Redesigning a Helical Minibinder Against a Rhodanese Domain Protein

The target is a rhodanese domain-containing protein from Mucorales, possibly one domain of a longer chain. Rhodanese domains are best known for sulfur transfer chemistry.

Target sequence: MSKFFASAQRFSRHIQVQRHLAQRLTLSSPSITTTAASWAAPRRAYSTEPSSSVVNFKDIQAIIKNKNKNCHLIDVREKTELMQGFIPTAENVPLSQFGKAWSLSADDFEAEFGFPKPDQNDTMVVYCQAGIRSAKAAGFLSQLGYEKIQNYQGSWADYAAKTKSP

The site centers on a target helix running from Lys3 to Arg19. One face offers Phe4, Phe5, Ala8, Phe11 and Ile15, with Lys3, Arg10 and Arg19 adding positive charge. Beside it lie Ile32 and Trp39, and, in another part of the chain, a loop and helix from Cys128 to Lys136.

The binder is an 82-residue helical minibinder, and this sequence is the first template:

Starting binder: GEEERKELRREAKAFAKDKGLYDEFLSAKKFQDENEELISDEQVYSNIQTMFEVFVSIAKEYFEEETAEDMFLALLEVLAEQ

Its helices 3 and 4 supply most of the contacts to the target's Phe4 and Phe11, while acidic residues face the target's arginines. The complexes and the binding outcomes described here are all computed from models; none has been measured.

1. The first variant carries two changes, L21F in helix 2 and Y62D in helix 3, and its predicted affinity is about level with the template's. Leu21 has no steady target contact, whereas Phe21 rests on the target's Ala130. Tyr62 lies against Trp39, and Asp62 gives that up. The binder also shifts in the model: Glu24 gains a salt bridge with Arg133, while Phe15 leaves Trp39. Gains and losses may simply offset each other. The template is kept.

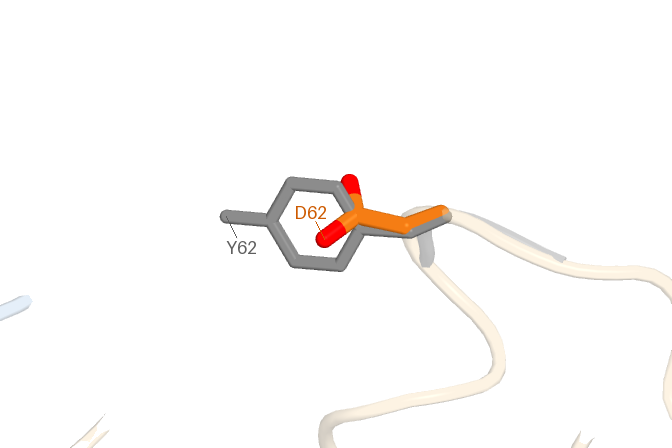
Y62D, with the old side chain in gray and the new one in orange; no target residue is close enough to be drawn. Each close-up shows one of several predicted models, with close polar atoms joined by dashes; the text goes by what most predictions agree on, which may be fewer bonds.

2. T50E, in helix 3, is predicted to bind more tightly than the template. Thr50 touches the target's Ile132, and so does Glu50, so the direct contact does not account for the gain. The pose moves, however, and the surroundings change: Glu24 forms a salt bridge with Arg133, Ser27 also meets Arg133, and Phe31 reaches Leu95, while Phe15 loses Trp39. Better charge pairing around Arg133 is a possible reason. T50E enters the template.

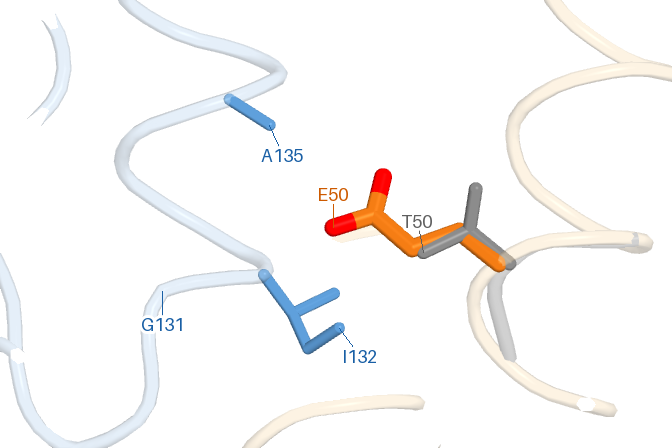
T50E beside the target's Gly131, Ile132 and Ala135.

3. With A80M, near the end of helix 4, predicted affinity barely moves. Ala80 sits on the target's Phe4; the longer Met80 covers Phe4, Phe5 and Ala8. The added nonpolar contact brings no clear predicted benefit, and the contacts do not show why. Ala80 stays in the template.

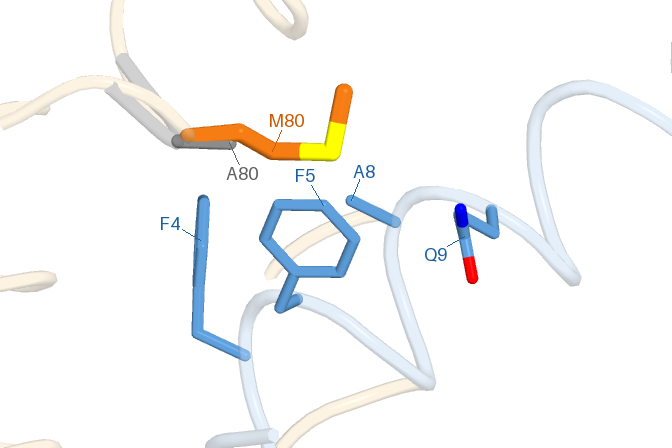
A80M beside the target's Phe4, Phe5, Ala8 and Gln9.

4. F52K in helix 3 and L73Q in helix 4 are together computed to be highly unfavorable. In the template, Phe52 covers the target's Phe11 and Ile15, and Leu73 covers Phe11, Ser12 and Ile15. The model of the variant gives no dependable placement, so its new contacts cannot be read. A likely reason is that a charged and a polar side chain replace two nonpolar ones over a largely nonpolar patch, though the pair does not show which change matters more. Neither is carried forward.

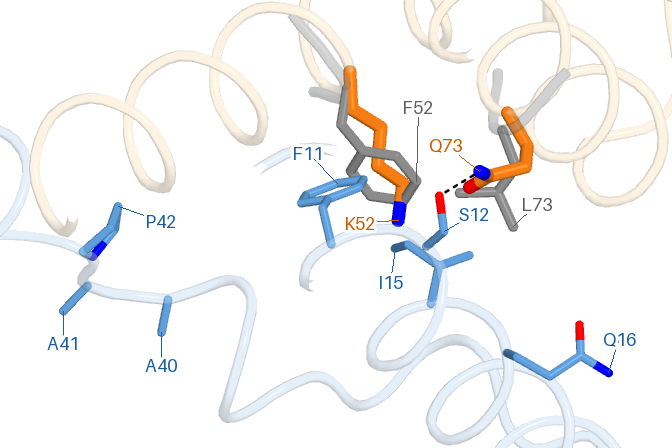
F52K and L73Q beside the target's Phe11, Ser12, Ile15, Gln16, Ala40, Ala41 and Pro42.

5. I48W, in the middle of helix 3, is predicted to destabilize the complex severely. Ile48 nestles among the target's Phe4, Ser7, Ala8 and Phe11. Tryptophan is also largely nonpolar, but much bulkier, and the model no longer settles on a trustworthy arrangement. Size is therefore the probable problem. Ile48 remains.

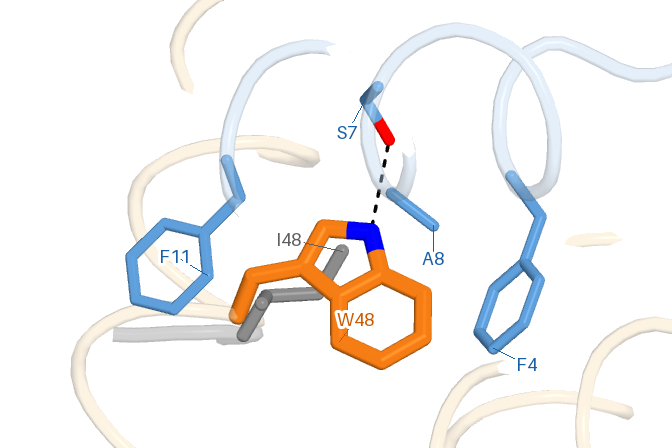
I48W beside the target's Phe4, Ser7, Ala8 and Phe11.

6. Y45N, also in helix 3, leaves predicted affinity essentially unchanged. Tyr45 lies over the target's Ser7, Arg10 and Phe11. Asn45 instead hydrogen-bonds to Ser7 and Arg10 and touches Trp39. Nearby, Glu42 loses its salt bridge with Arg10 and Asn47 its hydrogen bond to Lys136. New polar contacts may compensate for the lost aromatic surface. The template still has Tyr45.

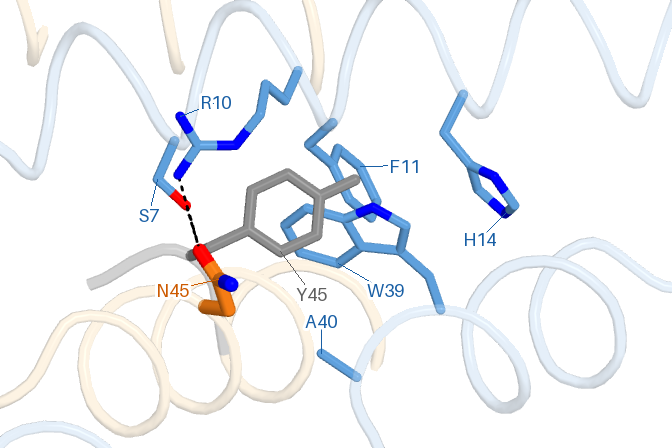
Y45N beside the target's Ser7, Arg10, Phe11, His14, Trp39 and Ala40.

7. Q49H in helix 3 and L76E in helix 4, made together, are predicted to bind more weakly. Residue 49 keeps its contact with the target's Phe11 either way. Leu76 touches Phe4 and Ala8; Glu76 keeps Ala8, gains a hydrogen bond to Ser12 and loses Phe4. Putting a charge in a nonpolar setting is a plausible cost, but the pose also shifts and the two changes are not separated. The template is unaltered.

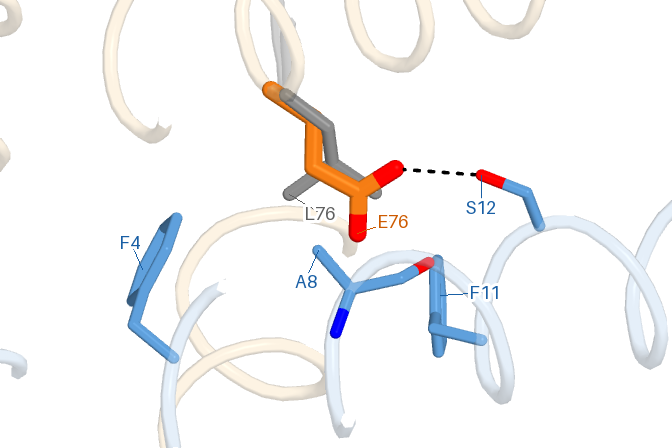
L76E beside the target's Phe4, Ala8, Phe11 and Ser12.

8. For N47D, in helix 3, predicted affinity rises. Asn47 both touches and hydrogen-bonds to the target's Lys136. Asp47 stays against Lys136 without that hydrogen bond, but brings a negative charge to a positive neighbor, which probably helps. Glu24 also gains a hydrogen bond to the backbone of Arg133. Asp47 becomes part of the template.

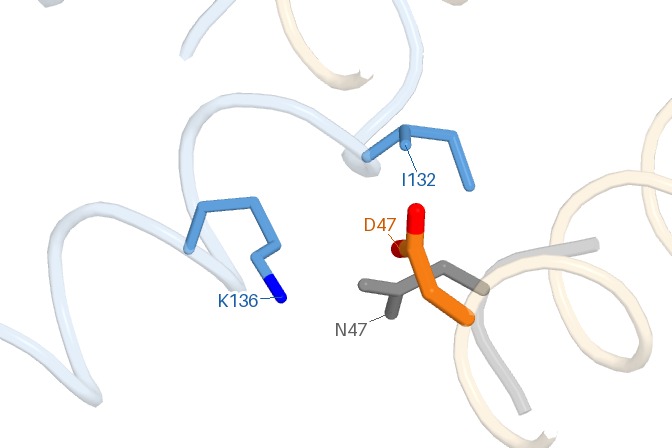
N47D beside the target's Ile132 and Lys136.

9. Q32E in helix 2 and A80V in helix 4 together are computed to be favorable. Gln32 has only marginal contact with the target's Lys3 and Phe4, whereas Glu32 forms a salt bridge with Lys136. Val80 keeps the contacts of Ala80 with Phe4 and Phe5. Elsewhere, Phe52 gains Trp39 and Leu38 loses Phe140. The new charge pair is the most visible candidate for the gain, but a contribution from valine cannot be excluded. Both changes join the template.

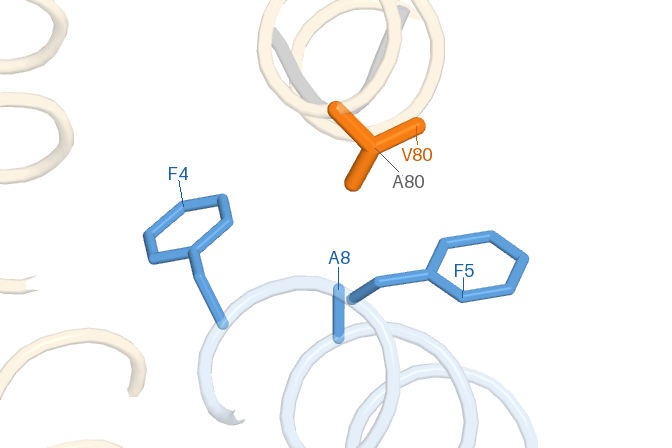
A80V beside the target's Phe4, Phe5 and Ala8.

10. E24K in helix 2 and Y45F in helix 3 come as a pair, and predicted affinity falls sharply. Glu24 touches the stretch from Cys128 to Arg133, hydrogen-bonds to its backbone and forms a salt bridge with Arg133; Lys24 has no steady target contact. Phe45 keeps Arg10 and Phe11 but loses Ser7. The pose shifts as well. Lysine's positive charge is poorly matched to Arg133, which may explain part of the loss. Glu24 and Tyr45 are retained.

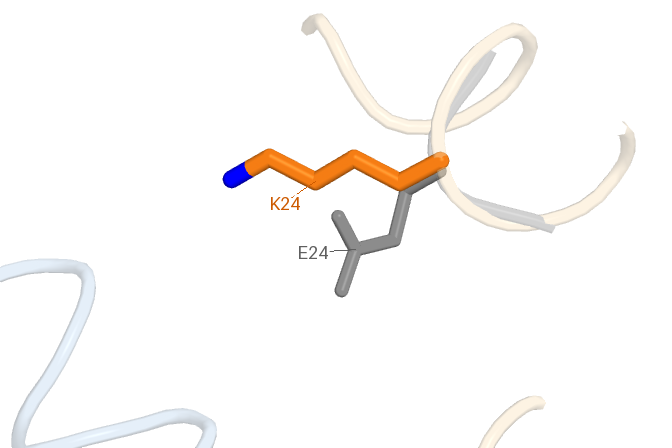
E24K, the old binder laid onto the new pose; no target residue is close enough to be drawn.

11. E32Q, which restores the original helix 2 residue, is combined with V54L in helix 3; the variant is predicted to bind far more weakly. Glu32 has its salt bridge with the target's Lys136, while Gln32 makes only slight contact there. Leu54 gains Ile132, but Glu50 loses it and Met51 loses Phe4. Removing the charge pair is a reasonable partial explanation, although V54L may contribute. The template keeps Glu32 and Val54.

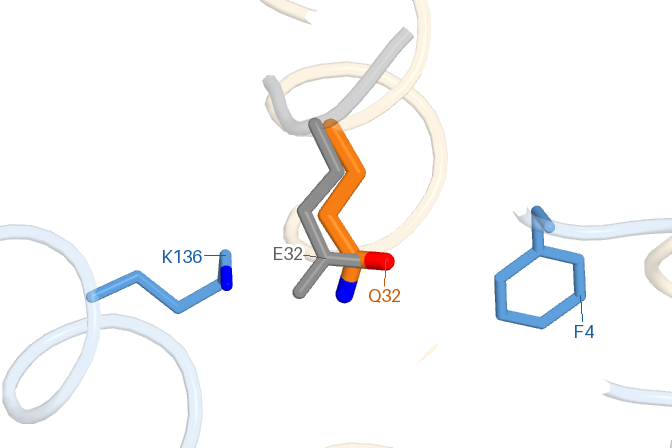
E32Q beside the target's Phe4 and Lys136.

12. E53Q in helix 3 and E69L in helix 4 are together predicted to stabilize the complex. Glu53 lies against the target's Arg43; the side chain of Gln53 hydrogen-bonds to the backbone of Trp39. Glu69 has a salt bridge with Arg19, which Leu69 exchanges for contacts with Ile15, Arg19 and Ile32. Leucine's nonpolar surface suits the two isoleucines, a likely but unisolated source of the gain. The template takes up both.

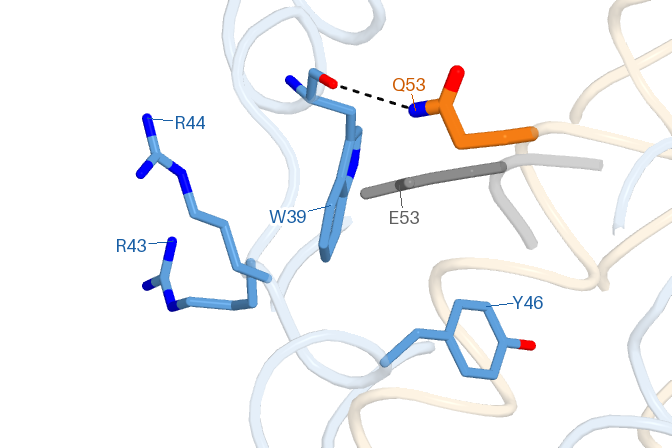
E53Q beside the target's Trp39, Arg43, Arg44 and Tyr46.

13. E65Q and F72N, both in helix 4, are computed to be strongly unfavorable as a pair. The side chain of Glu65 hydrogen-bonds to Thr33 and its backbone and touches Ile32; Gln65 rests on Trp39 instead. Phe72 covers the target's Phe11, but Asn72 finds no steady partner, and Leu73 loses Phe11 too. Less nonpolar cover over Phe11 is a probable factor, with the share of each change unknown. The template does not change.

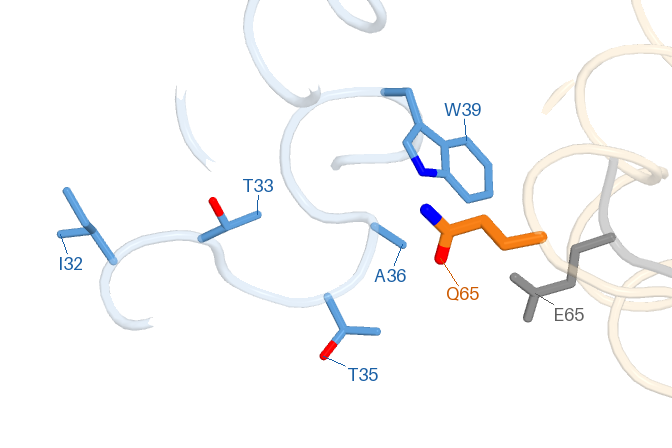
E65Q beside the target's Ile32, Thr33, Thr35, Ala36 and Trp39.

14. With E36S in helix 2 and F72I in helix 4, the complex is predicted to be much less stable. The side chain of Glu36 hydrogen-bonds to the backbone of the target's Lys3; Ser36 retains only the bond made by its own backbone. Ile72 leaves Phe11 for Ile15 and Trp39. Loss of the aromatic contact with Phe11 may matter, but so may the loss at Lys3. Glu36 and Phe72 stay.

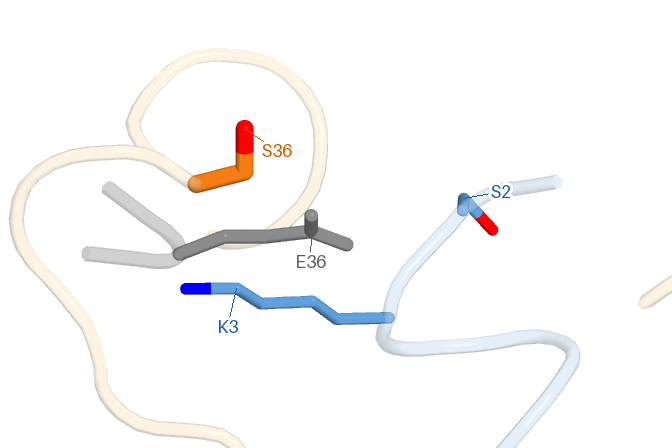
E36S beside the target's Ser2 and Lys3.

15. E24A, in helix 2, has a predicted affinity close to the template's. Glu24's many contacts with the Cys128 to Arg133 stretch disappear, and Ala24 touches Gln153. The pose shifts, bringing Leu8 and Glu11 onto Trp39 and Phe15 onto Tyr46. These new contacts may make up for the lost ones. Glu24 is kept.

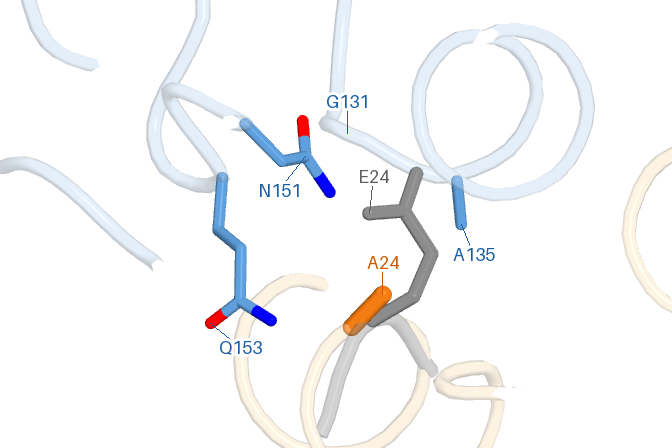
E24A beside the target's Gly131, Ala135, Asn151 and Gln153.

The best design is thus the template from variant 12, carrying T50E, N47D, Q32E, A80V, E53Q and E69L. Its predicted affinity is far higher than that of the starting binder.

Final binder: GEEERKELRREAKAFAKDKGLYDEFLSAKKFEDENEELISDEQVYSDIQEMFQVFVSIAKEYFEEETALDMFLALLEVLVEQ

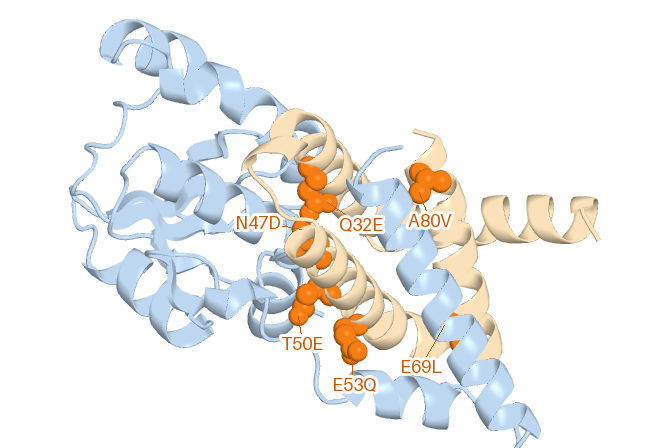
The whole final complex, with the target in pale blue, the binder in pale orange and the side chains that differ from the start as orange spheres.

What the predictions favor for this target is a nonpolar core with acidic residues placed around it. Over Phe4, Ala8 and Phe11, position 48 calls for a side chain no bulkier than isoleucine, since tryptophan alone is very costly. Positions 52, 73 and 76 appear to want nonpolar side chains, and 72 an aromatic one, but each was tested only alongside another change. Leucine at 69 seems to suit Ile15 and Ile32, with the same reservation. Position 80 accepts small or medium nonpolar residues.

Near Lys136, aspartate at 47 is favored on its own evidence, and glutamate at 32 is supported by two paired variants. Glutamate at 50 is also favored alone, though its contacts do not say why. Glutamates at 36 and 65 are best kept, while the evidence remains mixed with changes at 72. Position 24 tolerates alanine, so its many contacts are not essential in the model; lysine there is a risk. Position 45 tolerates asparagine. Above all, avoid oversized side chains at 48, polar or charged ones over Phe11, and positive charge facing Arg133.